# Designing a minibinder against an Actinomycetota histidine kinase

The target is a histidine kinase from Actinomycetota, possibly a single domain of it.

Target sequence: MSSSPAVSVLVVDDQRPFRLAVRAVLRRAAGFVLAGEAETGEDALTAAARLRPDLVLMDVNLPGINGVVAGSRIQQDAPGTVVVLCSTYVRTDLPAAVADSGLDYLCKEDLAPSVLRDIWRRHGPDGPPDAPAPAPAPA

Starting binder sequence: MDVEDLKAFLIINYLLFKDFINKFKKLEKKEGGSLSKLSKKDAKVLRRFKKRFEKYEGEIMKIADKKYKKMAKKMRKEVKKAVKKYLN

Predicted complex (target, then binder):
Amino acid sequence: MSSSPAVSVLVVDDQRPFRLAVRAVLRRAAGFVLAGEAETGEDALTAAARLRPDLVLMDVNLPGINGVVAGSRIQQDAPGTVVVLCSTYVRTDLPAAVADSGLDYLCKEDLAPSVLRDIWRRHGPDGPPDAPAPAPAPA
Amino acid sequence: MDVEDLKAFLIINYLLFKDFINKFKKLEKKEGGSLSKLSKKDAKVLRRFKKRFEKYEGEIMKIADKKYKKMAKKMRKEVKKAVKKYLN
């Protein structure tokens, strides 16, 4: 167990508050480390290629190419990378492109150490291939 | 939620809530007055912050660390103010 490498996380958001929130969560989530940050969809593609993160937390609304396009491209280029789209809006209020992407979705305010562990358990290398979306449904 | 989840919840929701509200404060300053009402989507977001904070408020206030307790009290005040201003 202690021999397993940490899960590397790339956070992509043009807004600093979510990037700070992710840093705070990662400090409390054993087994997860911040690999890097990006502020645009284009920078996310570059960062993902360079850093090869295990997990990408990708804001839907990015300047340049949007998070759906960038996230889909990252997953195409690295199928083992888990990409989770993030927003403050509930999934049903987002454009159909989010649902059509096949990427997982997380409301930003739901991010927590236990949520990260649940996402990785379902979608990481040992997870079932047909697991449901990692984002928790509203209670 | 365990204590580490509660601490993360408070930090995340405080930061995201402040950023969310700051958007409307900037619009009000630029427009020279209070917004008459939020969009339907933004009202949903504000109600969600309120509902989620109230759900865990009791547990959060029991956190012994002064830093988190102070942050929770400030968030409670600011959420109440925003609900009164934008949802009523």

All structures and binding effects here are computational predictions, and none is a laboratory measurement.

Round 1. Ala8 to Gln and Val45 to Phe go up against the starting binder, our running best, and the predicted advantage lies heavily with the running best. Ala8 normally rests on the target's Pro113, and Val45 on its Tyr89. The variant cannot be placed reliably on the target. Both new side chains are larger, so crowding is plausible, though neither can be singled out.

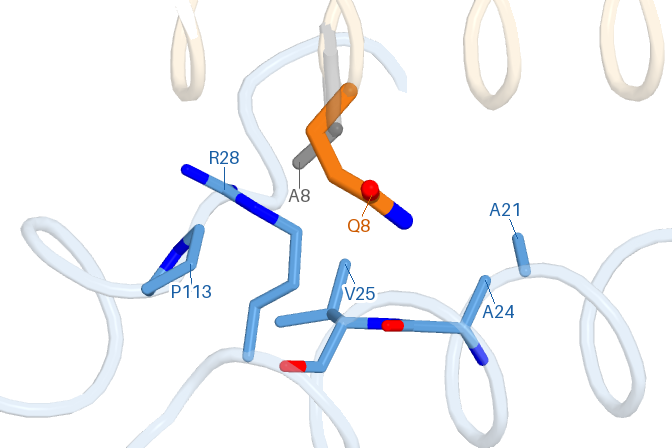
Ala8 to Gln near the target's Ala24, Val25, Arg28 and Pro113, with the old side chain gray, the new one orange and target residues blue. Dashes in these pictures mark polar contacts in a single prediction; the text counts only contacts that most of the models share.

Round 2. With Glu4 to Trp in place, the binder is predicted to underperform the running best. Glu4, on the binder's first helix, forms a salt bridge with the target's Arg28. Trp still lies against that arginine but has no charge to offer it, and the binder's Tyr68 loses its hydrogen bond to Arg28 too. The extra surface apparently cannot replace those polar contacts.

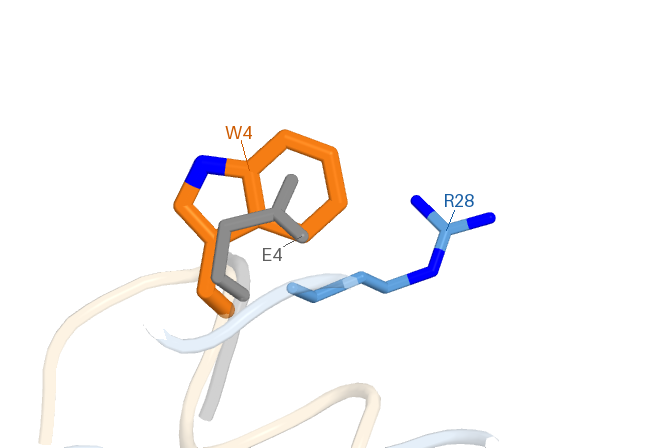
Glu4 to Trp beside the target's Arg28.

Round 3. Asp5 to Gly leaves predicted binding about where it was. Asp5 hydrogen-bonds to the side chain and backbone of the target's Ser114, while Gly makes no lasting contact. Some packing along the first helix also slips, which makes the tie hard to explain from contacts alone. The bonds to Ser114 seem dispensable here, and Asp5 stays.

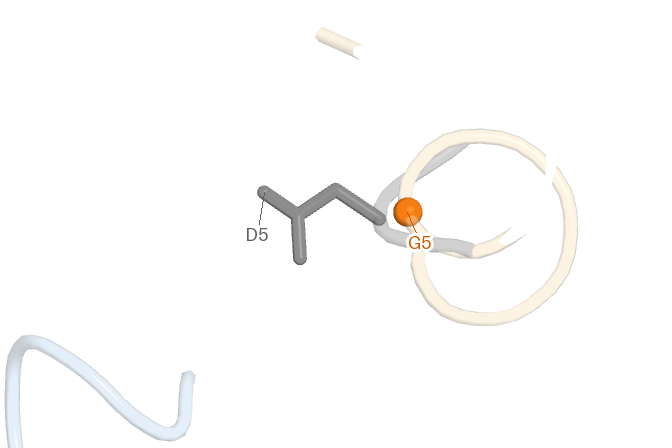
Asp5 to Gly, with the old binder laid onto the new pose and no target residue near enough to draw.

Round 4. Next comes Ile12 to Phe. This binder is expected to bind much more weakly than the running best. Ile12 sits at the heart of the interface, among the target's Ala21, Val25, Glu109 and Leu111. With Phe there, no dependable bound arrangement emerges, suggesting that the hollow is too small for an aromatic ring.

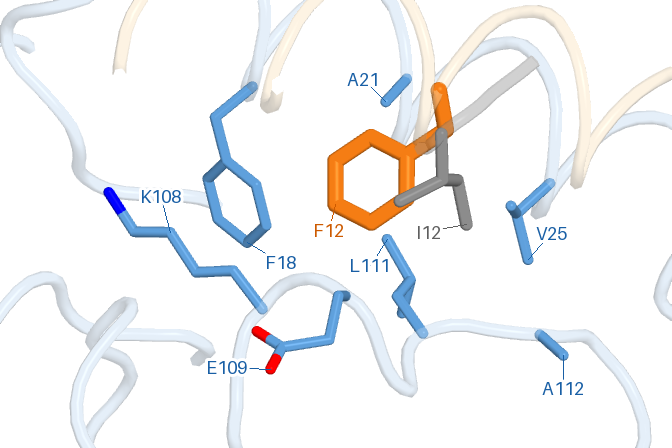
Ile12 to Phe among the target's Ala21, Val25, Glu109 and Leu111.

Round 5. According to the structural model, Glu4 to Phe decreases binding. Like Trp, Phe touches the target's Arg28 but gives up the salt bridge, and the binder's Ala8 also comes away from the target's Pro113. Both rings fall short, so this arginine probably prefers an acidic partner.

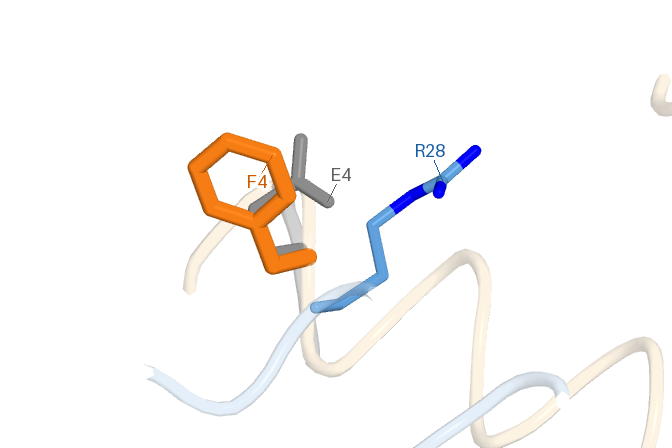
Glu4 to Phe beside the target's Arg28.

Round 6. The variant with Glu4 to Lys, Lys44 to Tyr and Val45 to Pro performs far worse than the running best in the prediction. Its position on the target is uncertain, and each change is suspect. Lys4 would bring like charge to the target's Arg28, Tyr44 cannot keep the salt bridge to its Asp93, and proline may distort the binder's second helix where it meets the target's Tyr89.

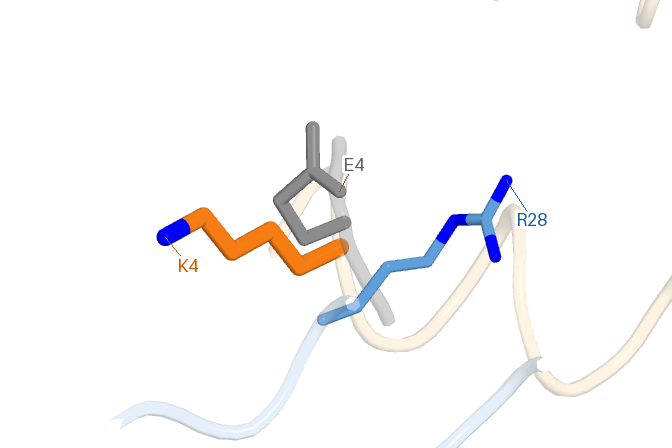
Glu4 to Lys beside the target's Arg28.

Round 7. Ile12 to Val versus the running best gives a large predicted advantage to the variant. Val keeps the contacts with the target's Ala21, Glu109 and Leu111 and lets go of Val25, while the binder's Asn13 now presses against Glu109. Removing one carbon probably lets the helix settle more comfortably into a tight space, which fits the result with Phe. Val12 is carried forward.

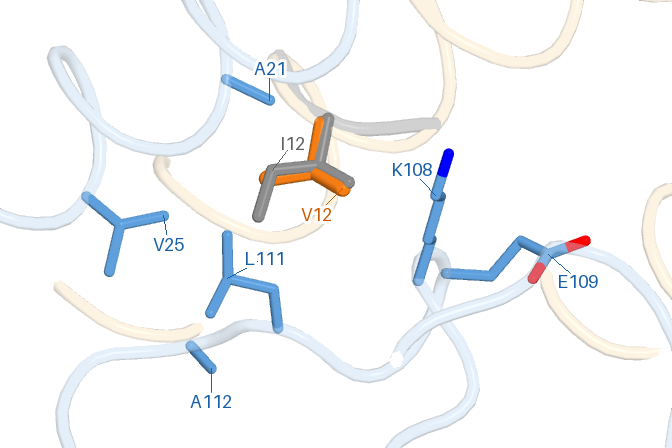
Ile12 to Val among the target's Ala21, Val25, Glu109 and Leu111.

Round 8. With Phe9 to Tyr, the binder roughly matches the running best in computed binding. Either ring only grazes the target's Glu109, and the added hydroxyl finds no partner on the target. Phe9 stays.

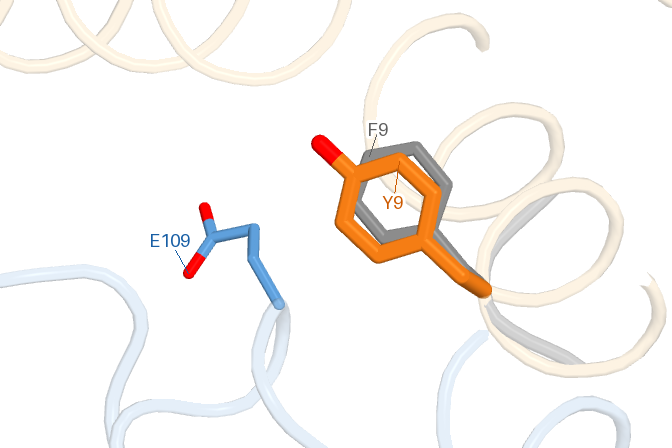
Phe9 to Tyr near the target's Glu109.

Round 9. Ile11 to Trp, Lys41 to Tyr and Arg52 to Ala together shift predicted binding sharply for the worse. Trp11 still covers the target's Ala24. Tyr41 stays against its Tyr89 and Asp93 but drops the hydrogen bond to Asp93's backbone. Ala52 loses Arg's hold on the target's Glu109 and its salt bridge to Asp110. That looks like the costliest loss, although the changes are not tested separately.

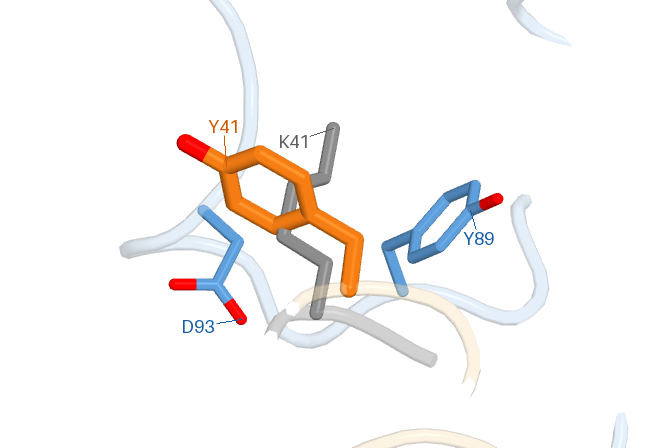
Lys41 to Tyr beside the target's Tyr89 and Asp93.

Round 10. Now we try Ala8 to Gln with Val12 to His. This binder is predicted to bind far more weakly than the running best. Gln8 trades the target's Pro113 for Ala24 and Val25. His12 keeps Val's neighbors and adds a hydrogen bond to the backbone of the target's Lys108. Meanwhile the binder's Asp5 leaves the target's Ser114 for Arg28, hinting that the bulkier pair displaces the helix despite the new bonds.

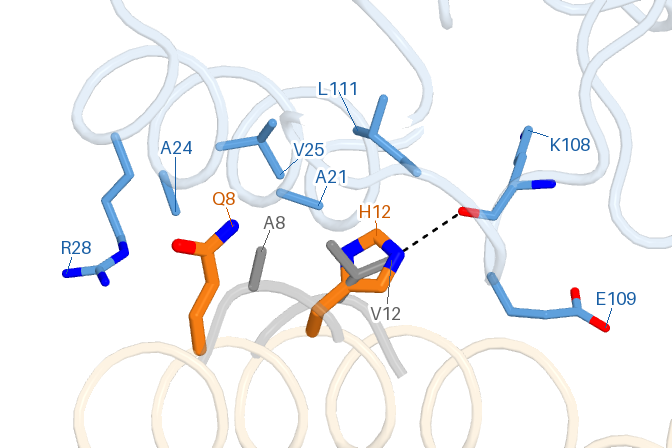
Val12 to His and Ala8 to Gln, with the target's Ala21, Ala24, Val25, Lys108, Glu109 and Leu111.

Round 11. In the model, Asp19 to Arg, Phe49 to Asp and Arg52 to Asn greatly decrease binding. Arg19 gains a hydrogen bond to the target's Gln15 but brings positive charge near its Lys108. Asp49 swaps a ring lying on the target's Glu109 for a like charge beside it, and Asn52 loses the salt bridge to its Asp110. Poorly matched charges are a likely explanation, with each change's share unknown.

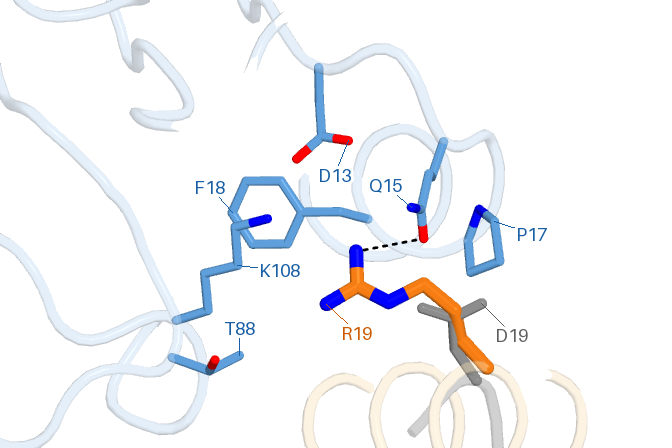
Asp19 to Arg near the target's Gln15, Pro17 and Lys108.

Round 12. The variant with Ile11 to Lys, Leu16 to Met and Val45 to Ile is predicted to perform worse than the running best. Met16 keeps Leu's contacts with the target's Phe18, Lys108 and Glu109, and adds Pro17. But Lys11 scarcely reaches the target's Ala24, and Ile45 leaves its Tyr89 and merely brushes Thr88. Those losses of nonpolar contact may outweigh the gain.

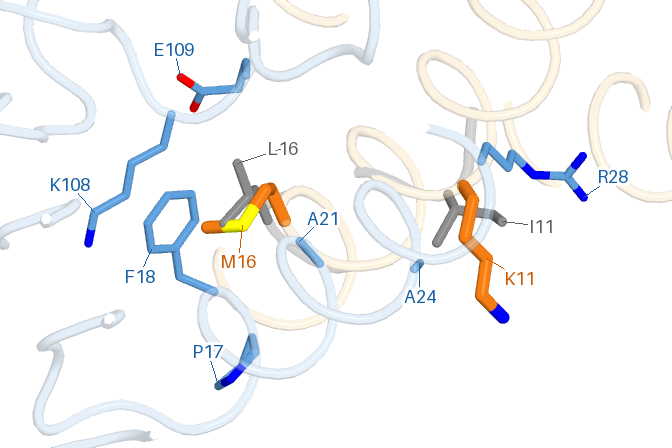
Leu16 to Met and Ile11 to Lys, with the target's Pro17, Phe18, Ala24, Lys108 and Glu109.

Round 13. Lys41 to Arg versus the running best is about a tie in predicted binding. Arg keeps the contact with the target's Tyr89 but loses the packing and backbone hydrogen bond at Asp93. This position's link to Asp93 therefore seems to matter little. Lys41 stays.

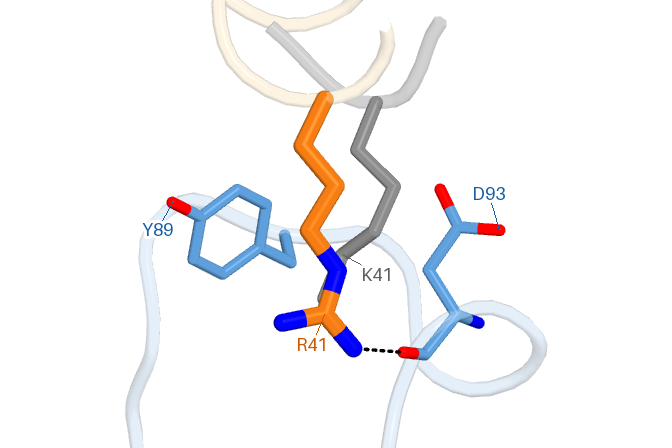
Lys41 to Arg near the target's Tyr89 and Asp93.

Round 14. With Asp5 to Tyr and Arg52 to Val in place, the binder is expected to fall far short of the running best. The model finds no trustworthy way to seat it. Gly was tolerated at position 5, so losing Asp's bonds to the target's Ser114 is unlikely to be the whole story. Tyr's bulk, the missing charge opposite the target's Asp110, or both could be responsible.

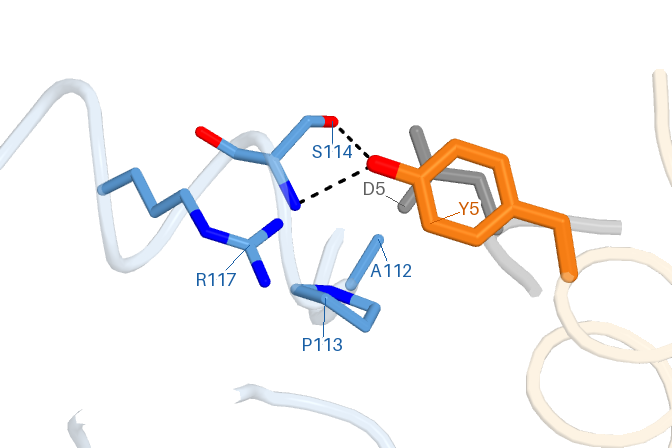
Asp5 to Tyr near the target's Ala112, Pro113, Ser114 and Arg117.

Round 15. Lys7 to Glu and Phe49 to Tyr shift predicted binding favorably. Lys7 hardly touches the target's Arg28, whereas Glu7 forms a salt bridge with it, taking over from the binder's Glu4. Tyr49 keeps its ring on the target's Glu109 and adds a hydrogen bond to it. Either could account for the gain, and both are carried forward.

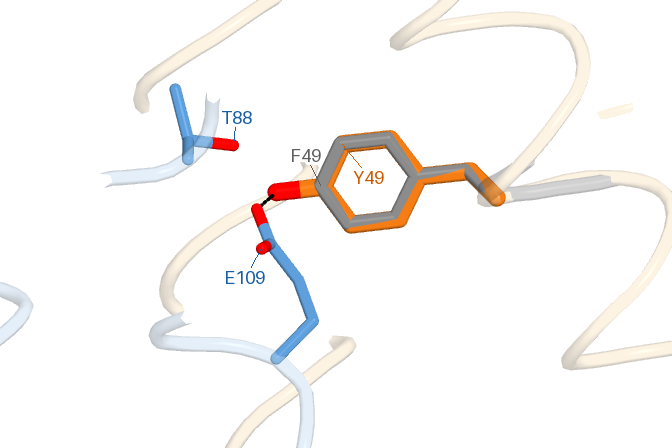
Phe49 to Tyr near the target's Thr88 and Glu109.

Round 16. Next are Asp5 to Glu, Asp19 to Gln and Arg52 to Lys. This binder is predicted to bind more strongly than the running best. The longer Glu5 keeps the bonds to the target's Ser114 and also reaches Pro113. Gln19 stays on the target's Pro17 and adds a hydrogen bond to Gln15, without a charge near Lys108. Lys52 preserves the salt bridge to the target's Asp110 and bonds to Glu109's backbone, though the binder's Tyr49 loses its hydrogen bond. All three are carried forward and share the credit.

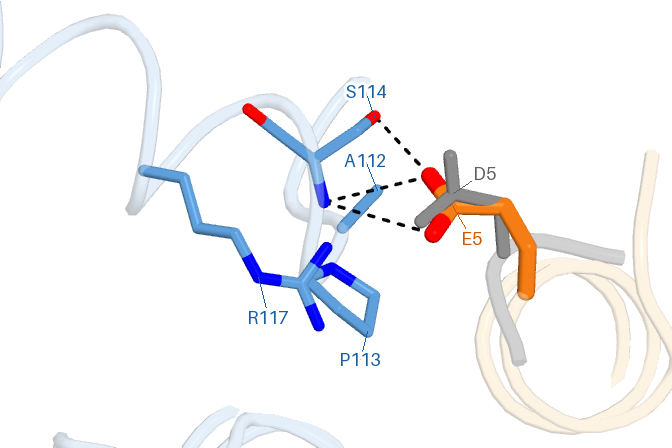
Asp5 to Glu near the target's Ala112, Pro113, Ser114 and Arg117.

Round 17. According to the model, Glu4 to Asp and Leu35 to Tyr leave binding essentially unaffected. Asp4 rests against the target's Arg28 as Glu did, and position 35, in a binder loop, stays clear of the target with either side chain. The binder's Glu5 picks up a salt bridge to the target's Arg117 with no evident benefit. Neither change is kept.

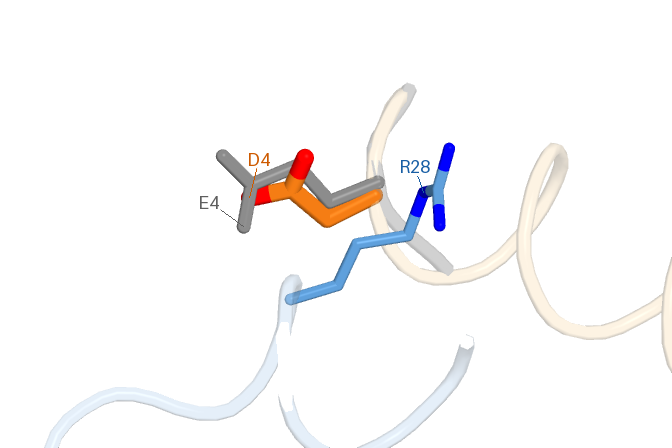
Glu4 to Asp beside the target's Arg28.

Round 18. The Arg48 to His variant performs worse than the running best in the prediction. Arg48 stretches from the second helix across the target's Val90 and Cys107 and forms salt bridges with Glu109 and Asp110. His, shorter and mostly neutral, keeps no stable contact, and the binder's Lys23 and Asp42 lose their hydrogen bonds to the target's Tyr89. Reach and charge both appear to matter, so Arg48 stays.

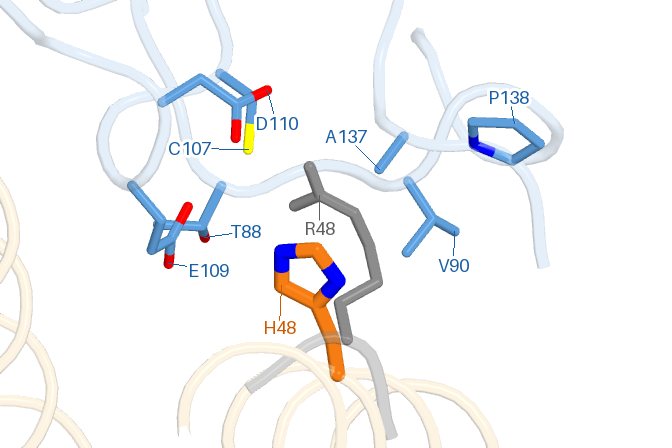
Arg48 to His near the target's Val90, Cys107, Glu109 and Asp110.

The best design overall comes from round 16. It carries Asp5 to Glu, Lys7 to Glu, Ile12 to Val, Asp19 to Gln, Phe49 to Tyr and Arg52 to Lys. It is predicted to bind far better than the starting binder, with a confidently modelled interface.

Final binder sequence: MDVEELEAFLIVNYLLFKQFINKFKKLEKKEGGSLSKLSKKDAKVLRRYKKKFEKYEGEIMKIADKKYKKMAKKMRKEVKKAVKKYLN

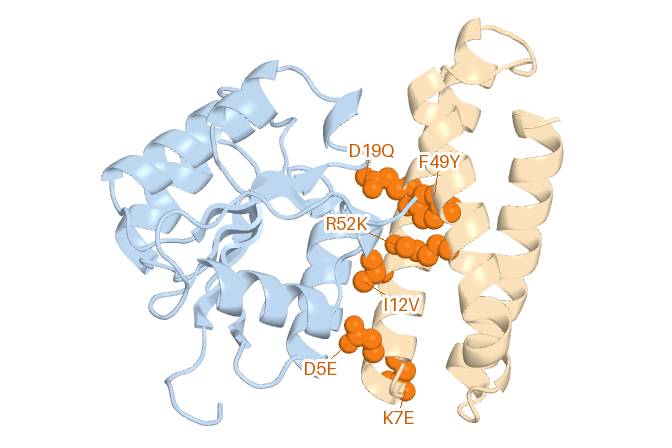
The final complex, with the target pale blue, the binder pale orange and side chains that differ from the start as orange spheres.

So what does this target want? The predictions favor a close, mostly nonpolar fit along the binder's first helix. The clearest lesson is at position 12, where Val suits the space among the target's Ala21, Glu109 and Leu111 far better than Ile, and Phe suits it far worse. The binder's Ala8, Ile11, Leu15 and Leu16 complete this face, with Val45 on the second helix resting against the target's Thr88 and Tyr89. Variants enlarging position 8 or 45 all fare worse, though always alongside other changes.

Around that core, the predictions favor complementary charges. The target's Arg28 is best met by acidic side chains at binder positions 4 and 7. Its Glu109 and Asp110 call for long, positive ones, Arg at 48 and Lys or Arg at 52, with an aromatic ring at 49. The binder's Lys44 pairs with the target's Asp93. Glu5 and Gln19 add hydrogen bonds to the target's Ser114 and Gln15, though their individual worth is unproven, and positions 9, 35 and 41 tolerate the modest changes tried.

The predictions argue against bulky rings at position 12, aromatics in place of the acid at 4, and short, uncharged side chains at 48 and probably 52. Like charges facing the target's Arg28, Lys108 or Glu109 are also worth avoiding, although that evidence comes from combined changes.